Interviewer: The target is a bacterial Rrf2 family transcriptional regulator.

Target sequence: MGYSLSMSKSLLVLMFIGDKIRQGQFEFVPARSIAQALGIAPATLTKLLNSMRNAHLIESREGAKGGIRLARAADGISLLDVLHAVEHDGPLFRQDWEVPLNLSKPTIGQRAVNTALQACEEELKQALASRNLSDLLQALD

Starting minibinder: QSSRSRRFKQLIKQLESLFNMIISTVDSPLDKLESQAEKESKDGDPEAKEVLKIVKAVRRALREQEREFMKTIRQLRKASQ

Predicted starting complex, target first:
């Protein structure tokens, strides 16, 4: 499972929810509506929603008028918050490289690449922390 | 309907822009490391040859992620029709 796949789908879900609620179409957006509009398999959507609920990015309500809404204001949800909710805590590129970058006794070459990737990961985290869901929603239009 | 389809396309464009930023952020330090290692590898430095091997493997993995992302984008666009 790559960094961008879960993150990208989660951002789509959050933007759809935020957009529908700010338009006044829903108080809580039905999960079926999200899956249908975005073309996301229901099992995949359930997994993403659980992860984001556990991270307190969304909340759910049961019943006929139930659904999903943001648990925090859109300007209080950073893109880094979304990353943390749907990705593992380990190195950002660990599972997608198939390269042993965190060996207990790395070569000089492995150490150089690992250092460069760690610096890159810190830059990415800082860039994601500086942007929020409200920024993405304002860019719609 | 047209406004809704336009908003969905804008959401997808935002995701593409974010993904491209992520790829570009990784490519820059890899480009620098690769360029230096290419020079040192021509002098027969075995450490530089190892760096080149690892960088190429990392870029191959990035290109695979890029292909998977583009498949997801195509599926989302197709489903929005």

Designer: All structures and binding effects discussed here are computed, not measured.

Interviewer: Take A61N/L62I. Both original binder residues rest on the target's Trp97.

Designer: The pair is predicted to be neutral, so the starting design remains the incumbent. Asn61 hydrogen-bonds to target Gln95 and Ile62 finds no steady partner, perhaps an even trade of packing for a polar contact.

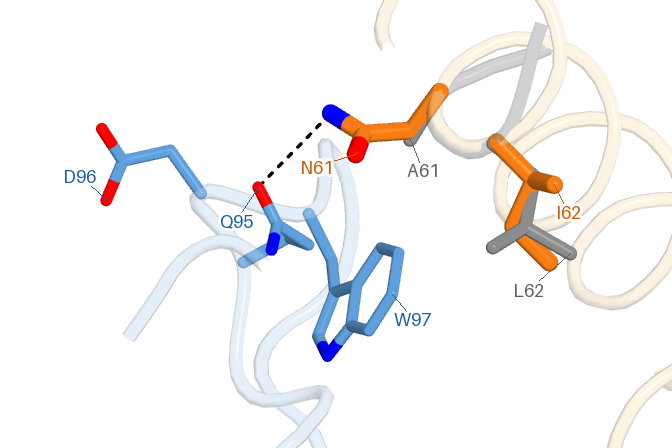
A61N/L62I near target Gln95, Asp96 and Trp97, with old side chains gray, new ones orange and target residues blue. Throughout, dashed lines are the polar contacts of just the one model drawn; the discussion ignores those that don't recur across predictions.

Interviewer: What about F8W/E47I/A79Q? Phe8 meets target Leu38, Glu47 meets Ile108, and Ala79 grazes Gly39.

Designer: The prediction is essentially level, and none is kept. Trp8 adds target Phe16, Ile47 still meets Ile108, and Gln79 settles against Gly39, without any net benefit.

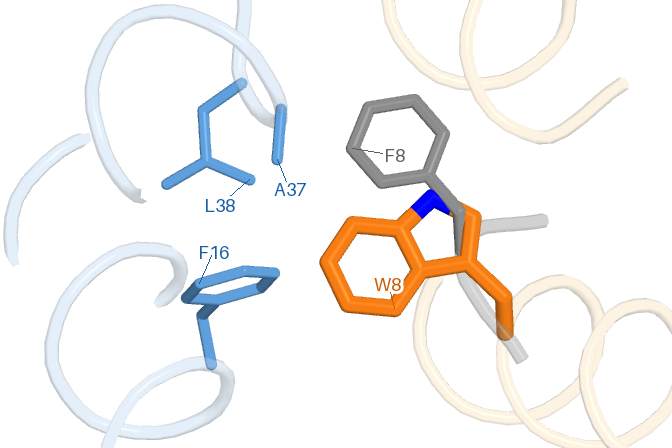
F8W with target Phe16, Ala37 and Leu38.

Interviewer: In I22M/V58I/Q65D, Ile22 starts against target Tyr3 and Leu124, Val58 against Trp97, and Gln65 just brushes Gly2 and Tyr3.

Designer: These are predicted to be harmless, but the incumbent stays. Met22 keeps the same partners, Ile58 adds target Leu117, and Asp65 only skims Arg94. The hydrophobic swaps probably preserve the fit.

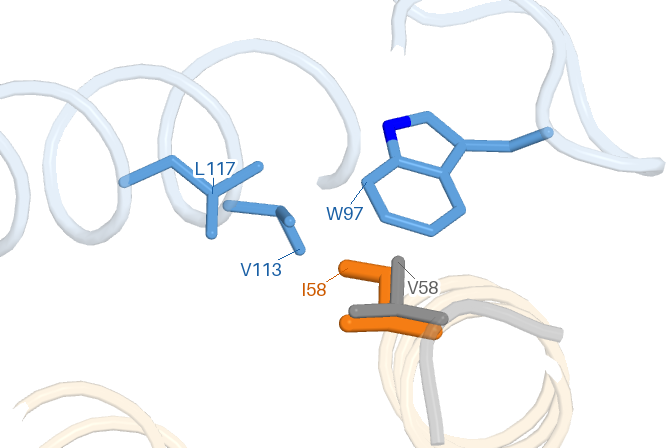
V58I beside target Trp97, Val113 and Leu117.

Interviewer: And F19V/L33F/Q65R? Phe19 lies on target Ser4, Leu33 on Ala112 and Val113, and Gln65 again hardly engages.

Designer: That is a poorer predicted binder. The model cannot place it reliably, so there are no contacts to single out a cause.

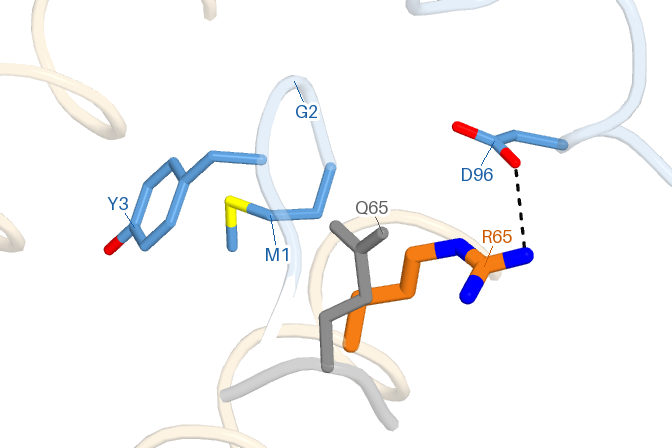
Q65R near target Met1, Gly2, Tyr3 and Asp96.

Interviewer: L11D changes a leucine that sits against target Leu12, Met15 and Leu140.

Designer: It is predicted to be deleterious, with no trustworthy binding arrangement. A carboxylate among those greasy side chains would probably shed water without compensation.

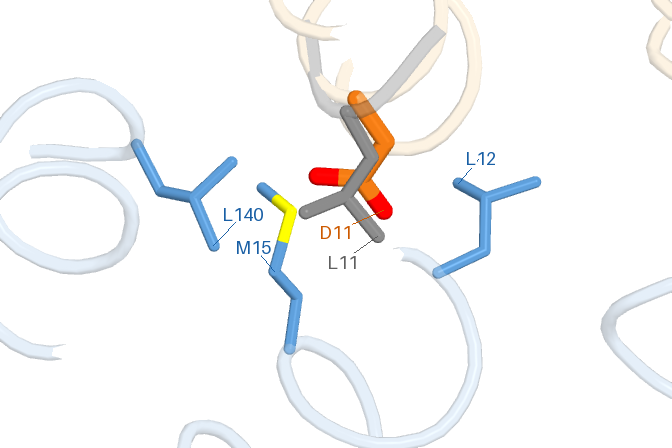
L11D among target Leu12, Met15 and Leu140.

Interviewer: How about T25I/Q65E? Thr25 touches target Leu124, and Gln65 is at the fringe of Gly2 and Tyr3.

Designer: This design comes out ahead in the prediction and becomes the incumbent. Ile25 covers target Glu123 as well as Leu124, while Glu65 hydrogen-bonds to Ser4 despite the like charge of nearby Asp96. Either the added nonpolar surface or the bond could be responsible.

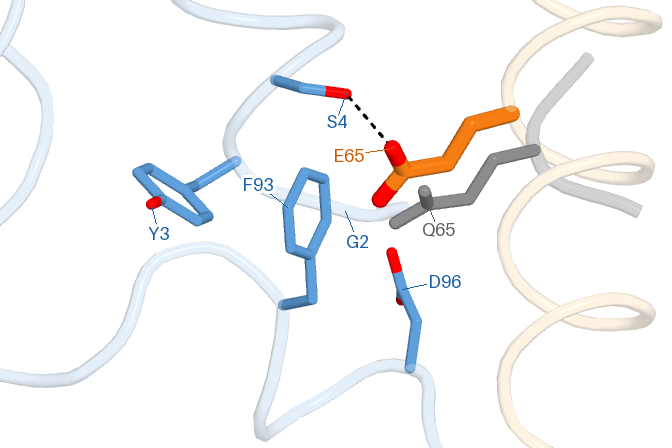
Q65E with target Gly2, Tyr3, Ser4, Phe93 and Asp96.

Interviewer: Consider R7K/L11N/E65K. Arg7 forms a salt bridge with target Asp19 near Arg22, Leu11 contacts Met15 and Leu140, and Glu65 bonds to Ser4.

Designer: Together they are predicted to be harmful. Lys7 preserves the bridge, but Asn11 loses target Leu140 and Lys65 exchanges its bond for contact with Met1. As with aspartate, polarity at binder position 11 is a plausible cause, though it isn't isolated here.

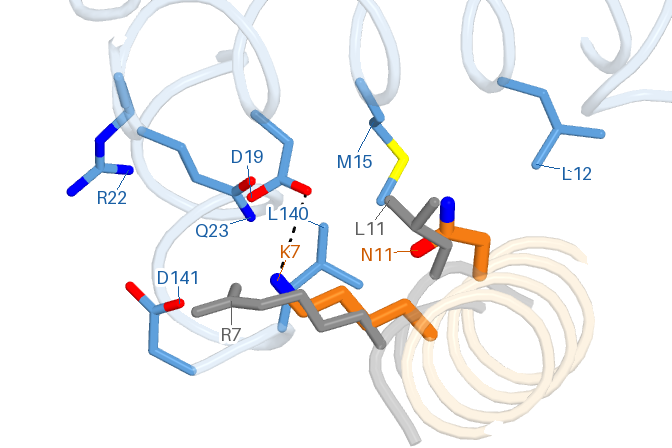
R7K/L11N near target Leu12, Met15, Asp19, Arg22 and Leu140.

Interviewer: Then V58R/E65Y/E68F. Val58 leans on target Trp97, Glu65 has its Ser4 bond, and Glu68 lies along Met1 and Leu5.

Designer: The design falls behind in the prediction, and its placement is uncertain. Charge at a hydrophobic site or crowding by the new rings might be why.

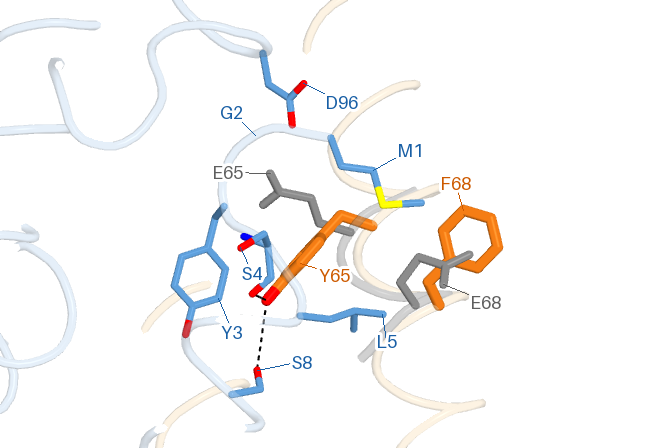
E65Y/E68F beside target Met1, Ser4, Leu5 and Asp96.

Interviewer: What of L33W/I54M/E65L? Leu33 touches target Val113, Ile54 nestles among Val99, Leu101, Gln110 and Val113, and Glu65 bonds to Ser4.

Designer: It is a far poorer predicted binder, again without a dependable complex. Both designs with an aromatic at binder position 33 fare badly, suggesting limited room, but both carry other mutations.

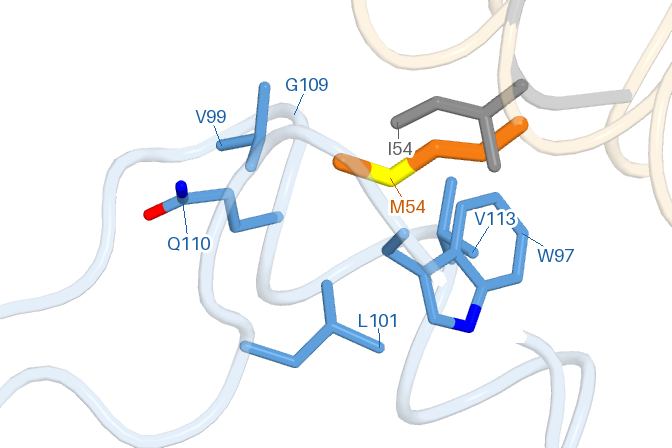
I54M among target Trp97, Val99, Leu101, Gln110 and Val113.

Interviewer: Now Q10K/L11M/L18I. Gln10 grazes target Leu140, binder Leu11 contacts Met15 and Leu140, and Leu18 meets the target's Leu11 and Leu79.

Designer: This comes out far ahead in the prediction and takes over as incumbent. Lys10 lies on target Leu140 and hydrogen-bonds to the backbone of Asp141. Met11 spreads across Leu12, Met15, Phe16, Asp19 and Leu140, and Ile18 meets Leu79 and Leu136. Flexible methionine may fill that patch better, though the credit belongs to the set.

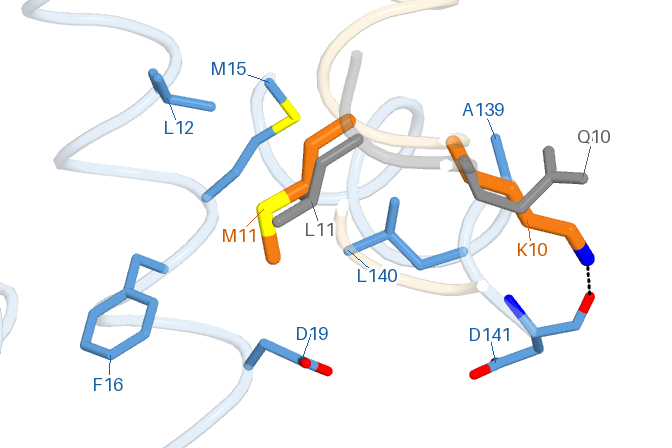
L11M/Q10K with target Leu12, Met15, Phe16, Asp19, Leu140 and Asp141.

Interviewer: On the second helix, I54L/T72L/L76F? Ile54 touches target Trp97, Gln110 and Val113, Thr72 touches Leu5, and Leu76 touches Leu12.

Designer: The trio is predicted to be beneficial and is carried forward. Leu54 gives up target Trp97, but Leu72 adds Lys9, and Phe76 adds Lys9 and Ile40. The larger side chains plausibly bury more surface, including the lysine's hydrocarbon stem.

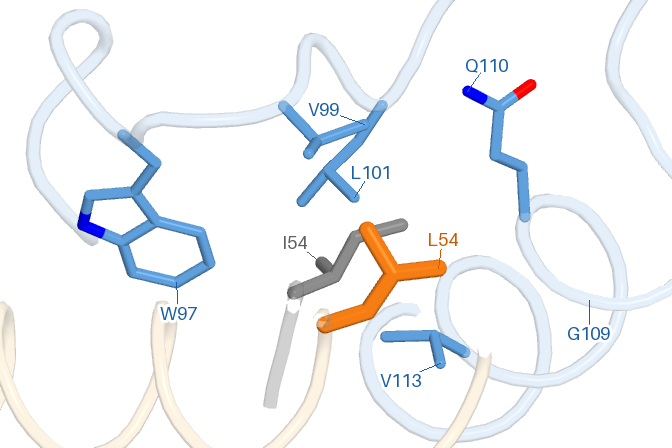
I54L near target Trp97, Gln110 and Val113.

Interviewer: Try I25L/A57S/L72I. Ile25 spans target Cys120, Glu123 and Leu124, Ala57 has no regular partner, and Leu72 covers Leu5 and Lys9.

Designer: The result is a poorer predicted binder. Leu25 loses target Cys120, Ile72 loses Lys9, and Ser57 scarcely reaches Glu98. Shape seems to matter even between isomers.

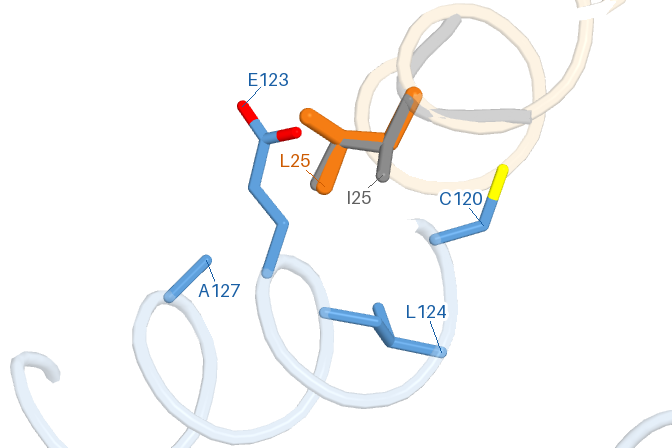
I25L with target Cys120, Glu123, Leu124 and Ala127.

Interviewer: And E47D/R60P/L62V? Glu47 rests on target Ile108, Arg60 pairs with Glu98, and Leu62 makes no lasting contact.

Designer: The prediction puts it behind the incumbent. Asp47 keeps target Ile108 and Val62 stays unengaged, but the salt bridge disappears, and binder Phe76 loses Lys9 and Ile40. Proline may distort the second helix.

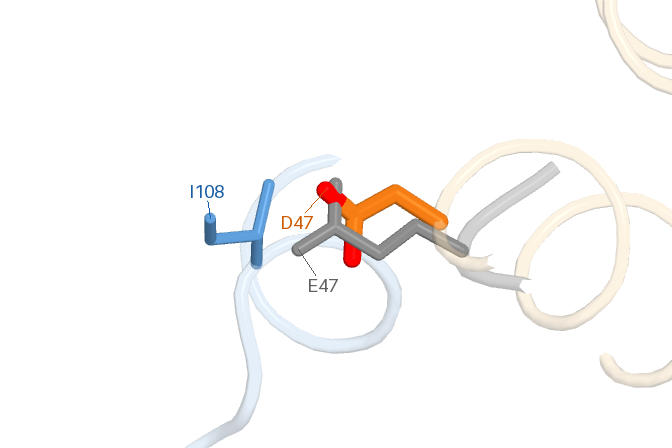
E47D beside target Ile108.

Interviewer: In L15K/E64D, Leu15 starts among target Ser8, Leu11, Leu12 and Met15, while Glu64 has no consistent partner.

Designer: This is predicted to be strongly deleterious. Lys15 merely brushes target Leu136, Asp64 sits near the like-charged Glu98, and binder Phe8 loses Leu12 and Leu38. The binder apparently shifts rather than bury a charge.

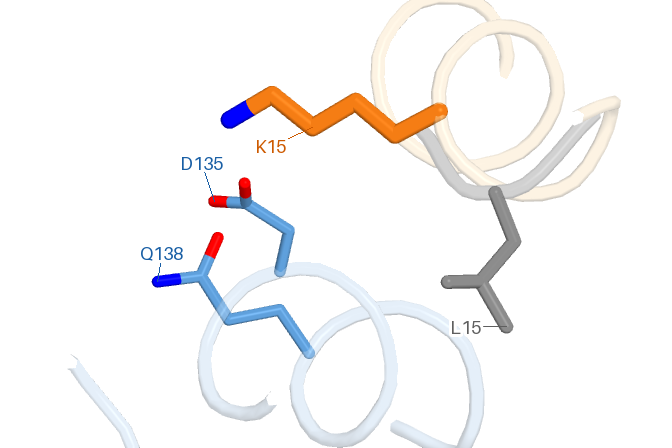
L15K near target Asp135 and Gln138, with the old binder laid onto the new pose.

Interviewer: What does P29H do? The proline touches target Cys120.

Designer: It yields a better predicted binder, the new incumbent. His29 keeps target Cys120, adds Ala119 and hydrogen-bonds to Glu123. The ring probably helps by supplying both packing and a hydrogen-bond donor, and removing proline may also ease the helix.

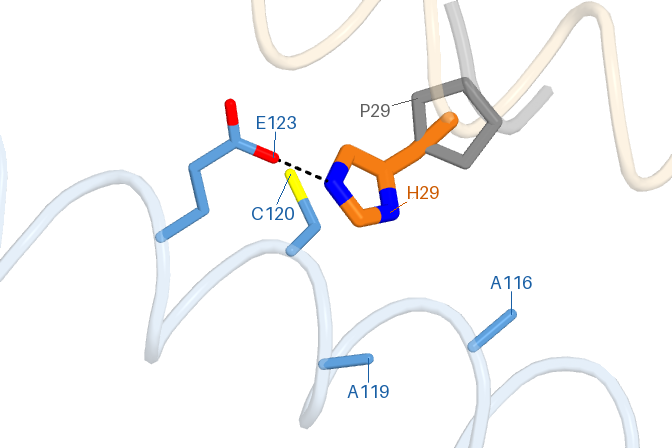
P29H with target Ala116, Ala119, Cys120 and Glu123.

Interviewer: And F19H, where the phenylalanine now lies against target Tyr3?

Designer: That is predicted to be neutral and isn't retained. His19 has no steady target contact, so the phenylalanine's packing probably contributes little.

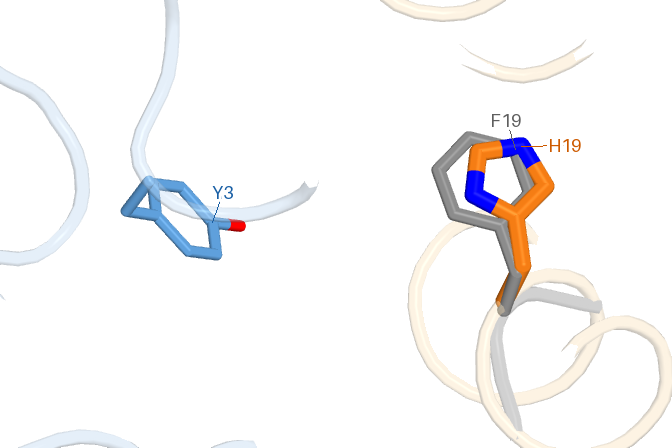
F19H beside target Tyr3.

Interviewer: Take I22M/E38R/E65D. Ile22 meets target Met1, Tyr3 and Leu124, Glu38 has no stable partner, and Glu65 now bonds to Met1's backbone and touches Met1 and Trp97.

Designer: The prediction hardly moves, and the incumbent stands. Met22 swaps target Met1 for Leu128, Arg38 remains free, and Asp65 only grazes Met1 and Gly2. Glutamate's hydrogen bond therefore seems dispensable.

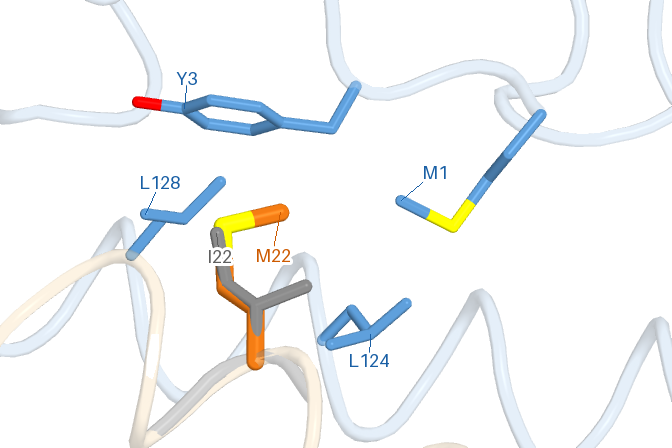
I22M with target Met1, Tyr3, Leu124 and Leu128.

Interviewer: What about I22M alone, from those same contacts?

Designer: It is predicted to be harmless, with no gain, so isoleucine stays. Met22 loses target Met1 but holds Tyr3 and Leu124, suggesting that either hydrophobic shape serves.

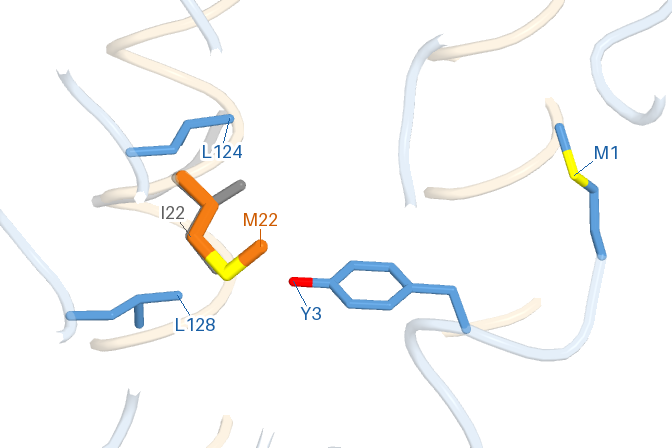
I22M alone, near target Met1, Tyr3, Leu124 and Leu128.

Interviewer: Which design is best overall?

Designer: The one combining Q10K/L11M/L18I/T25I/P29H/I54L/Q65E/T72L/L76F. It is a far better predicted binder than the start, with a confidently modelled interface.

Final sequence: QSSRSRRFKKMIKQLESIFNMIISIVDSHLDKLESQAEKESKDGDPEAKEVLKLVKAVRRALREEEREFMKLIRQFRKASQ

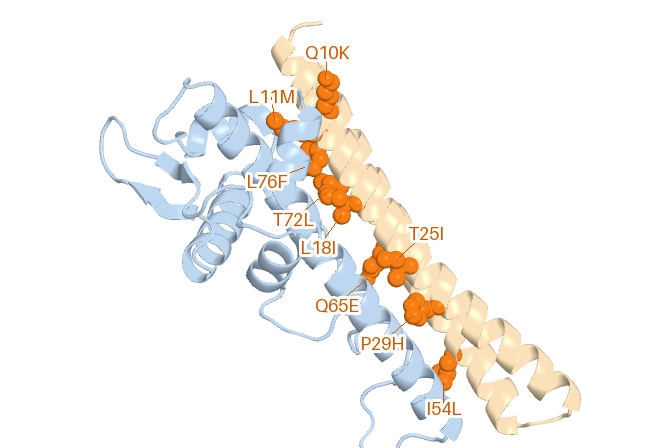
The final complex, with the target pale blue, the binder pale orange and mutated side chains as orange spheres.

Interviewer: So what does this target want from a binder?

Designer: The predictions favor a long hydrophobic face across both helices. On the first, binder Met11 and Leu15 cover the patch around target Leu12 and Met15, Ile18 meets Leu79 and Leu136, and Ile25 meets Leu124, as does isoleucine or methionine at position 22. On the second, Leu54 and Val58 cover the region around target Val113 and Trp97, while Leu72 and Phe76 reach Leu5, Lys9 and Ile40.

Around that face, the favored design has polar partners: binder His29 for target Glu123, Arg7 for Asp19, Arg60 for Glu98, and Lys10 for the C-terminal backbone. Binder position 65 accepts glutamate or aspartate.

The predictions disfavor charged or polar residues at binder position 11 and, more tentatively because other mutations came along, charge at 15 or 58, aromatics at 33 and proline at 60.